An antibody Fv against an actinomycete acyl carrier protein

The starting design was an antibody Fv, a pair of heavy and light variable domains, sitting on a largely helical, acidic face of an acyl carrier protein from Actinomycetes.

The target: MQDTKFTLDDLRRVLVEGAGADEGVDLAGDILDVEFDDLGYDSIALLETASRISRESGVPLDDTVASAKTPRELLALINGG

The starting design: VH: QVQLVQSGGGVVQPGRSLKLSCLASGYTENSYYMNWVKQRPGRGLEWIGRINITTDKTHYNQDFKDRFTISRDKSKNTLYLQMNSLRPEDTAVYYCARSGLLSLADWGQGTLVTVSS VL: DIQMTQSPSTLSASVGDRVTITCKASENVFKSLSWYQQKPGKAPKLLIYGANKLQTGVPSRFSGSGSGTDFTLTISSLQPDDFATYYCGQDFSRTDTFGQGTKVEVK

Structure prediction before any mutation:
Amino acid sequence: MQDTKFTLDDLRRVLVEGAGADEGVDLAGDILDVEFDDLGYDSIALLETASRISRESGVPLDDTVASAKTPRELLALINGG
Amino acid sequence: QVQLVQSGGGVVQPGRSLKLSCLASGYTENSYYMNWVKQRPGRGLEWIGRINITTDKTHYNQDFKDRFTISRDKSKNTLYLQMNSLRPEDTAVYYCARSGLLSLADWGQGTLVTVSS
Amino acid sequence: DIQMTQSPSTLSASVGDRVTITCKASENVFKSLSWYQQKPGKAPKLLIYGANKLQTGVPSRFSGSGSGTDFTLTISSLQPDDFATYYCGQDFSRTDTFGQGTKVEVK
Repeated sequence: MQDTKFTLDDLRRVLVEGAGADEGVDLAGDILDVEFDDLGYDSIALLETASRISRESGVPLDDTVASAKTPRELLALINGG
Repeated sequence: QVQLVQSGGGVVQPGRSLKLSCLASGYTENSYYMNWVKQRPGRGLEWIGRINITTDKTHYNQDFKDRFTISRDKSKNTLYLQMNSLRPEDTAVYYCARSGLLSLADWGQGTLVTVSS
Repeated sequence: DIQMTQSPSTLSASVGDRVTITCKASENVFKSLSWYQQKPGKAPKLLIYGANKLQTGVPSRFSGSGSGTDFTLTISSLQPDDFATYYCGQDFSRTDTFGQGTKVEVK
């Protein structure tokens, strides 16, 4: 049995690949509780990120993802929290 | 289950200050913020603000930002609402509430504050 | 701030009736919409979160629907315990806002 939770490292990768990272934003640091607004991402970028995850994994995601304010909240929504 | 027990209300004169308390028992892994909500007699709900339970970062309804301060004491598991320069329209029941992921999932019993001369 | 408008303000109903309450947001809140029940002298109680997800312990006669700006709470067969005031609330924006409430009372 494989434990396939979507991780913070997975989120970092998808954010860079899809919406990109703002210049000067350090996604490698401890960002779990840093608000997306402070990381340079808006709700459109979060929806694009969720859409990429859904397409690649085959797991449907609803648009409540747009209300996540931090990576911790987003990961909870993705992982069925 | 999270339980929220409130205290600190009472009758105060206009212009005075009051500090409300909300004792939380058993935050869960699905606890993200603590909130304060105001309800004037016979009126609806009005959100005051919240505090992130991990970072202590706060956000406020702009109507309350100048006079009300949210804080917590992690060692006592207690949330506070400091209310300054109280006015008669601050007469209300004040609720503390725990944010789940998409909602205000658990609520305290409410604390009555009466501002009267 | 995102304004939340509920309709109707008051609703008279009998036990067994299907009750529908609507909530309209001034801006797109996606599915970041919750429904609360409040009885006199009591704290609000969460019924529905994420527009359509039933909170644990809430009877299945309660359901929610909608996305974007238009939302509905439905009670499929009203019970005596359901006479109360209902509020919608959005948590999409940084400033949470509530509807003005809908009182469901005995016809």

Every structure and outcome here was computed, and none was confirmed by experiment. Numbering is sequential along each chain; binder residues are marked heavy or light, and unmarked ones belong to the target.

Heavy L101 and heavy L102, in CDR-H3, lay against a patch around L77, while light F30 and light F92 met at A66. Three basic side chains formed salt bridges: heavy K57 with D38, light K53 with D62, and light R94 with E35 and D37. This design was the first template, meaning the best design so far, from which each mutant was made and against which it was judged.

Mutant 1. The change heavy L101->F replaced a CDR-H3 leucine that rested on E73, A76 and L77. The modelled interaction got much weaker. The Fv could no longer be placed reliably, so there were no new contacts to read, but a rigid ring may have been too bulky against this helix.

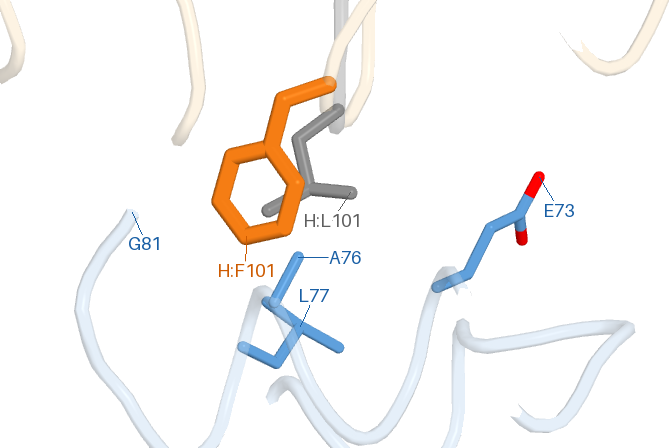
Heavy L101->F near E73, A76, L77 and G81, with the old side chain gray, the new one orange and target residues blue, as in all close-ups. In every panel, a dashed line is a polar contact in that particular model; the discussion ignores those that don't recur across predictions.

Mutant 2. In CDR-L1, light F30->K put a lysine where a ring had covered L47, D63 and A66. The predicted effect was neutral, and the template stayed. The lysine touched only D63; perhaps a positive charge near that acid made up for the lost hydrophobic contact.

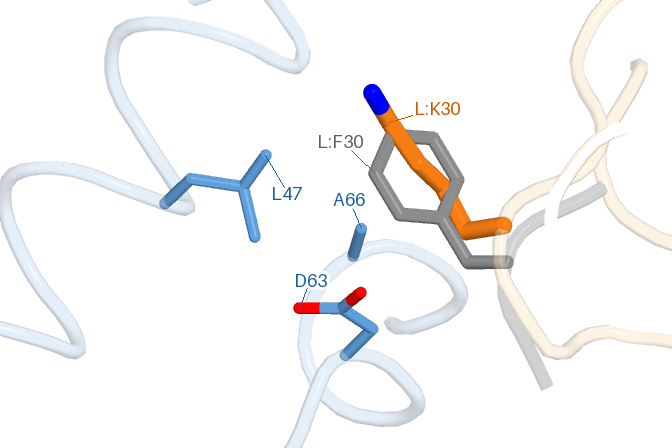
Light F30->K with L47, D63 and A66.

Mutant 3. Light D91->R reversed the charge of a CDR-L3 residue that had a backbone hydrogen bond to K69. The predicted effect was strongly negative. No dependable pose emerged, possibly because a long, positive side chain crowded the loop or repelled K69.

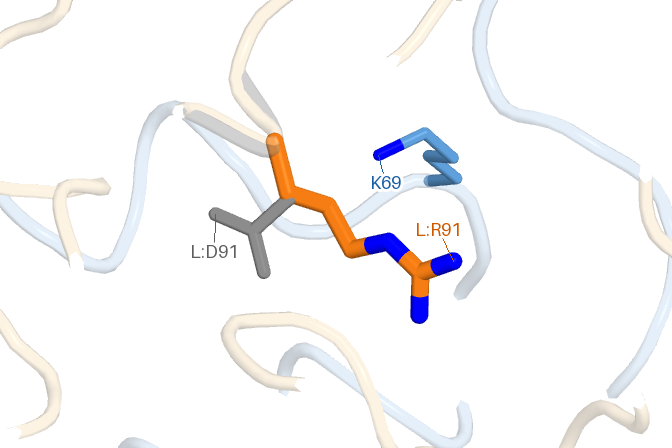
Light D91->R beside K69, with the mutant laid onto the template's pose.

Mutant 4. Further along that loop, light R94->H replaced the arginine that formed salt bridges with E35 and D37. The modelled interaction got much stronger, and this mutant became the template. Histidine hydrogen-bonded to D37 and lay against E35 and K69, while heavy R50 lost its contact with K69. A shorter, mostly neutral side chain may have suited a spot where the target's acids sat beside a lysine of its own.

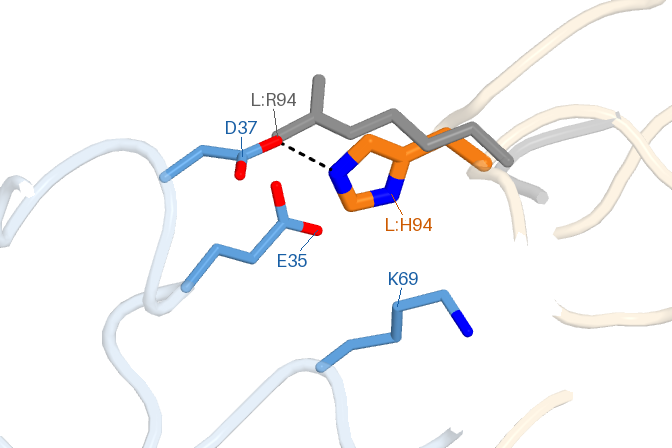
Light R94->H with E35, D37 and K69.

Mutant 5. Heavy K57->Y, in CDR-H2, exchanged a lysine that by now paired with both E35 and D38. The result was a much weaker modelled interaction. The complex had no well-defined arrangement, plausibly because a neutral ring could not replace the charge between two carboxylates.

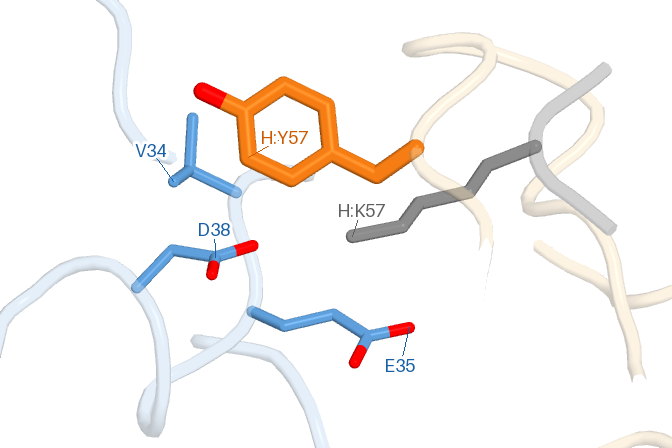
Heavy K57->Y with V34, E35 and D38.

Mutant 6. With light S32->K, a lysine took the place of the CDR-L1 serine that hydrogen-bonded to S67. This had a large negative predicted effect. The Fv's position became uncertain, which suggested too little room for a long side chain against that helix.

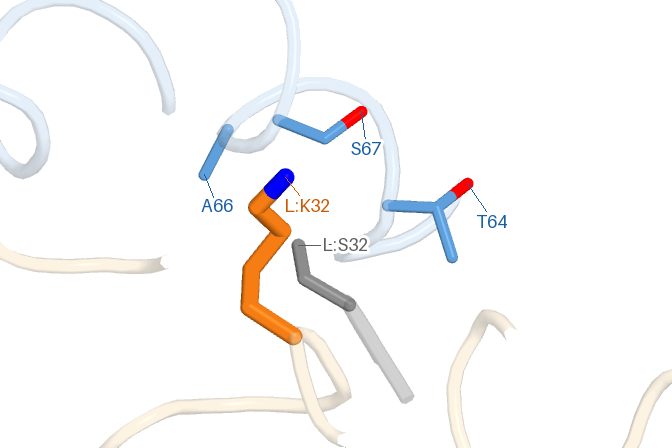
Light S32->K with T64, A66 and S67.

Mutant 7. Light F30->H returned to the phenylalanine on L47, D63 and A66. The modelled interaction weakened sharply. Histidine kept D63 and A66 but lost L47. That loss alone was an incomplete explanation, since lysine had also given up L47 on the earlier template; histidine may have offered neither phenylalanine's hydrophobic surface nor lysine's compensating charge.

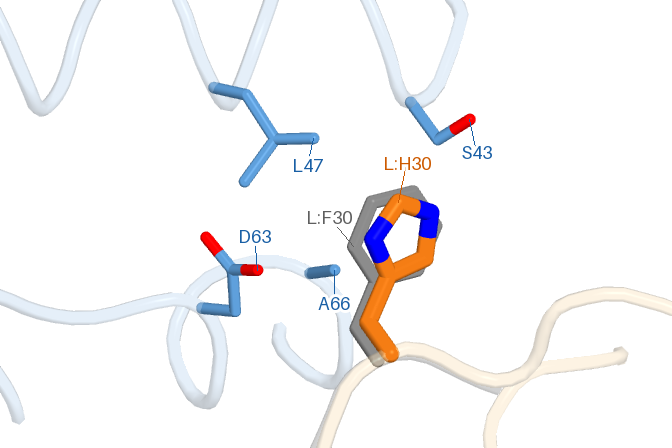
Light F30->H with S43, L47, D63 and A66.

Mutant 8. Two changes came together in light F30->G/light F92->Y. The first phenylalanine covered L47, D63 and A66; the second touched S43 and A66 and had a backbone hydrogen bond to K69. Their joint predicted effect was strongly negative. No reliable pose remained, and either removing one ring or adding a hydroxyl to the other could have been responsible.

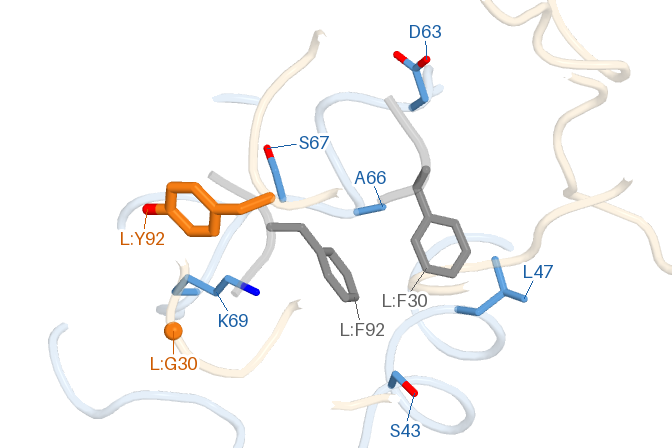
Light F30->G/light F92->Y with S43, L47, D63, A66, S67 and K69.

Mutant 9. Heavy L102->A/light D91->E shortened the leucine lying on T64 and L77 and lengthened the aspartate with the backbone bond to K69. The modelled interaction came out much weaker. Glutamate preserved that bond, but alanine only grazed S67, and heavy L101 lost A76. Reduced hydrophobic packing seemed the likelier cause, though this pair alone could not establish it.

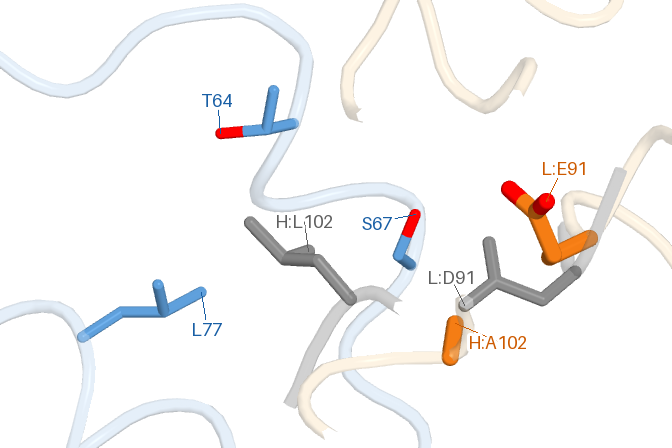
Heavy L102->A/light D91->E with T64, S67 and L77.

Mutant 10. Heavy Y32->P/light S32->G replaced a CDR-H1 tyrosine resting on R72 and E73, along with the serine bonded to S67. The predicted effect was positive, and both changes entered the template. Proline lay against D33, and glycine just brushed S67. Heavy N30 gained contact with A76, and heavy S31 a hydrogen bond to E73. In exchange, heavy Y33 lost its hydrogen bond to E73, heavy L101 its packing there, and heavy T55 its contact with D33. The gain may have come from CDR-H1 settling differently, but neither change could be credited alone.

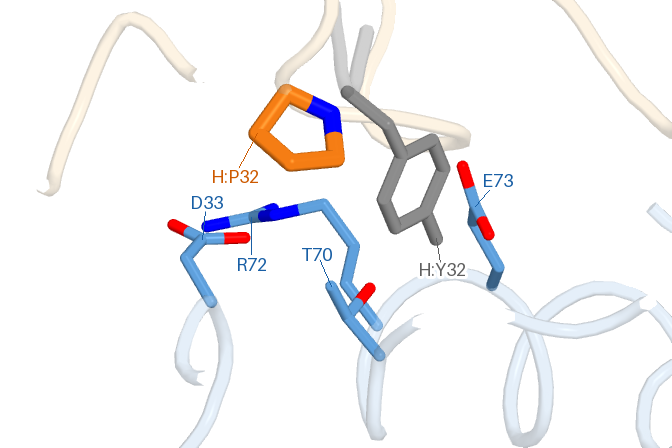
Heavy Y32->P with D33, T70, R72 and E73, the old binder laid onto the new pose.

Mutant 11. Light G32->L/light S93->P altered two residues in only faint contact with S67 and K69, respectively. The modelled interaction got far weaker. Leucine pressed against T64 and S67, and proline still skimmed K69. Elsewhere, heavy L102 lost S67, light F30 lost A66, light K31 lost a salt bridge to D62, and heavy R50 came near the like-charged K69. Leucine may have wedged the surfaces apart, consistent with the earlier lysine there, although proline could also have distorted CDR-L3.

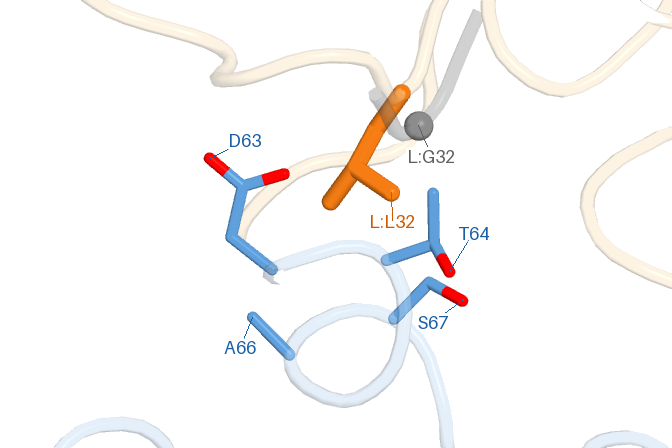
Light G32->L with D63, T64, A66 and S67.

Mutant 12. In CDR-L2, light G50->K added a side chain to a glycine that scarcely reached T64. A large negative effect was predicted. The Fv found no trustworthy placement; despite the acidic surface nearby, there was probably no space for lysine.

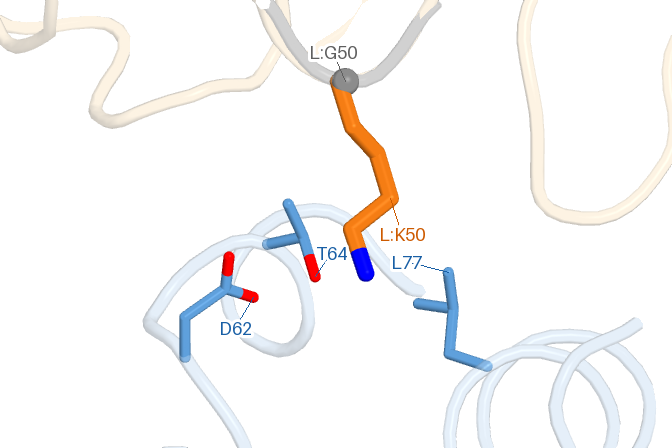
Light G50->K with D62, T64 and L77, the mutant laid onto the template's pose.

Mutant 13. Heavy S31->N/light D91->Q changed the serine hydrogen-bonded to E73 and the aspartate with the backbone bond to K69. The modelled interaction weakened greatly. Asparagine made only glancing contact with a different patch, E17, G18, E48 and R52, and glutamine had no consistent partner. Heavy N30 lost A76, and heavy Y33 lost T70 and E73. The Fv appeared to have shifted, and either change might have caused that.

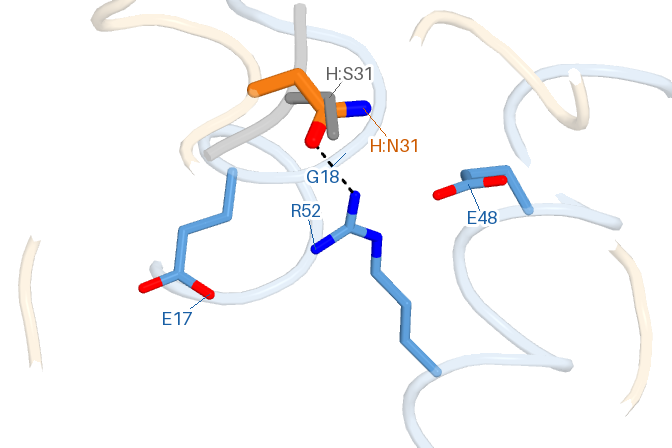
Heavy S31->N with E17, G18, E48 and R52, the old binder laid onto the new pose.

Mutant 14. Light D91->E now came alone, at the residue with the backbone bond to K69. The modelled interaction was essentially unchanged, and the template kept aspartate. The bond survived, suggesting that either acid would serve. This also pointed to heavy L102->A as the costly change in mutant 9, although the templates differed.

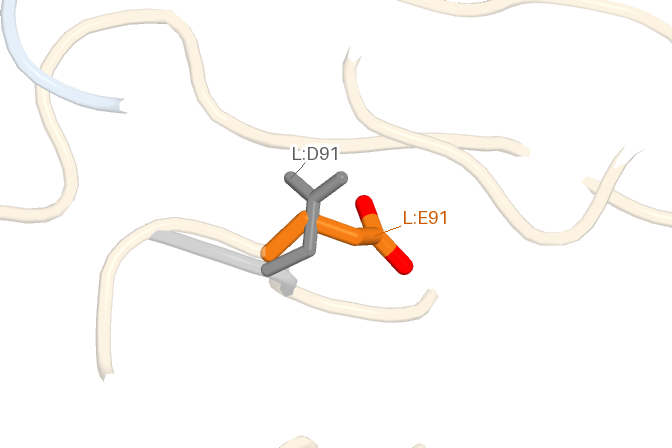
Light D91->E, with no target residue close enough to draw.

Mutant 15. Heavy N30->T replaced the CDR-H1 asparagine lying against A76. The predicted effect was negligible, and the change was not kept. Threonine made the same contact, so this spot apparently did not depend on the amide.

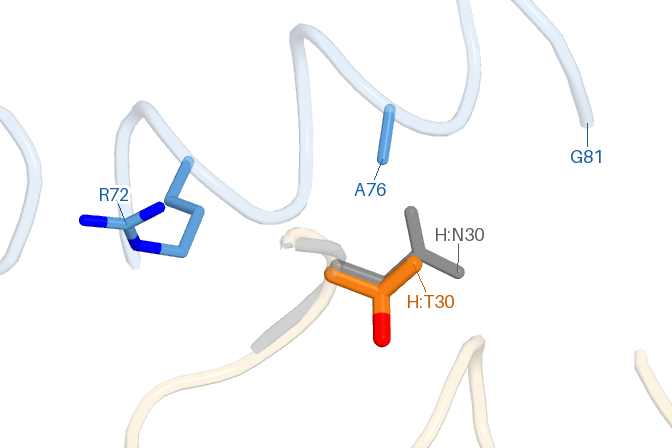
Heavy N30->T with R72, A76 and G81.

Mutant 16. Light S93->N exchanged the CDR-L3 serine that skimmed K69. The modelled interaction held level, leaving the template as it was. Asparagine touched K69 just as lightly, and light D91 gained a salt bridge to that lysine. The contacts did not explain why the extra bridge brought no benefit.

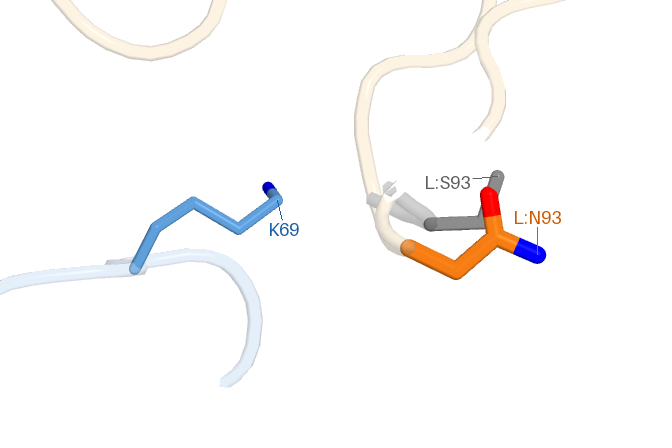
Light S93->N beside K69.

Mutant 17. Heavy S99->N changed a CDR-H3 serine with no lasting contact to the target. The modelled interaction got stronger, and this mutant became the template. Asparagine had no steady partner on the target either, though light K31 gained contact with D63. An indirect effect on loop shape was possible, but the contacts left the cause open.

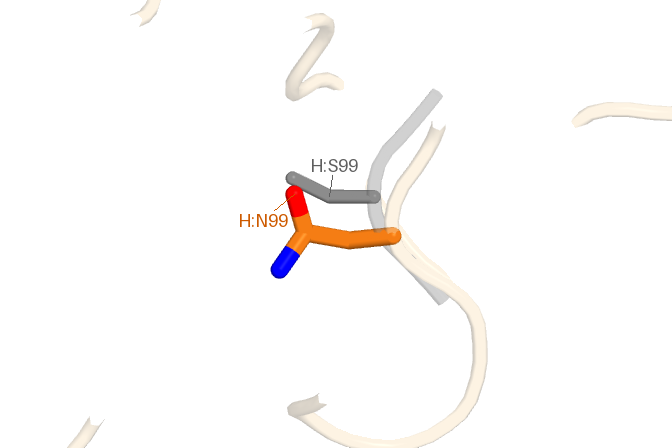
Heavy S99->N, with no target residue close enough to draw.

Mutant 18. Heavy K57->R exchanged the lysine paired with E35 and D38 for the other strongly basic residue. The predicted effect was neutral, so lysine stayed. Arginine made both salt bridges, which, set beside the tyrosine result, suggested that positive charge was what mattered here.

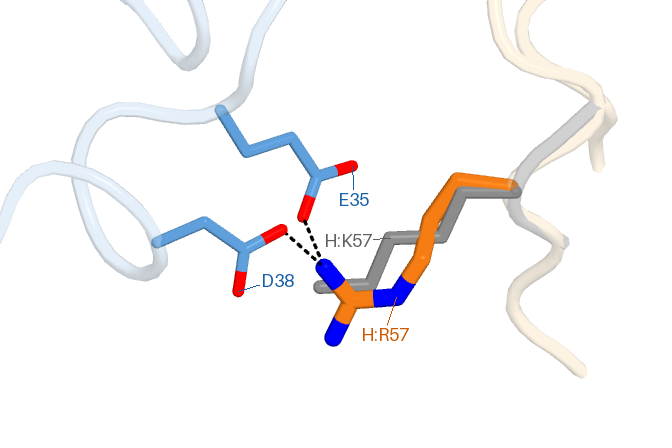
Heavy K57->R with E35 and D38.

The best design overall was mutant 17, carrying heavy Y32->P/heavy S99->N/light S32->G/light R94->H. Its modelled interaction was much stronger than that of the starting design, and its interface was predicted with confidence.

The final design: VH: QVQLVQSGGGVVQPGRSLKLSCLASGYTENSPYMNWVKQRPGRGLEWIGRINITTDKTHYNQDFKDRFTISRDKSKNTLYLQMNSLRPEDTAVYYCARNGLLSLADWGQGTLVTVSS VL: DIQMTQSPSTLSASVGDRVTITCKASENVFKGLSWYQQKPGKAPKLLIYGANKLQTGVPSRFSGSGSGTDFTLTISSLQPDDFATYYCGQDFSHTDTFGQGTKVEVK

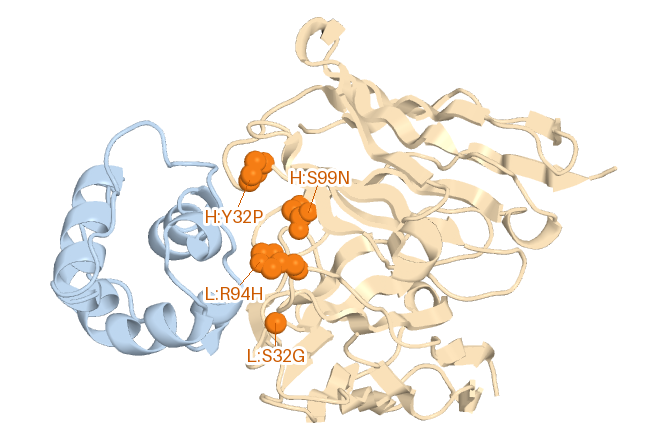
The whole final complex, target pale blue and binder pale orange, with side chains that differ from the start as orange spheres.

So what did this target want from a binder? The predictions favored hydrophobic packing flanked by well-placed charges. That meant leucines at heavy 101 and heavy 102 against the L77 patch, and lysine or arginine at heavy 57 for E35 and D38. Light 30 took phenylalanine or, on the starting template, lysine. Light F92 on S43 and A66, heavy Y33 across E35, K69, T70 and E73, and light K31 and light K53 at D62 also carried the final interface, though none was changed alone.

Near K69, the predictions favored histidine over arginine at light 94 and an acid at light 91. They also favored proline at heavy 32 together with glycine at light 32, an arrangement in which heavy S31 reached E73, and asparagine at heavy 99. Heavy 30 and light 93 each tolerated another small polar residue.

They argued against long side chains at light 32 and light 50, an aromatic ring at heavy 101 or heavy 57, histidine at light 30, arginine at light 91 and, probably, trimming heavy 102. Acidic as this surface was, no added positive charge strengthened the modelled interaction.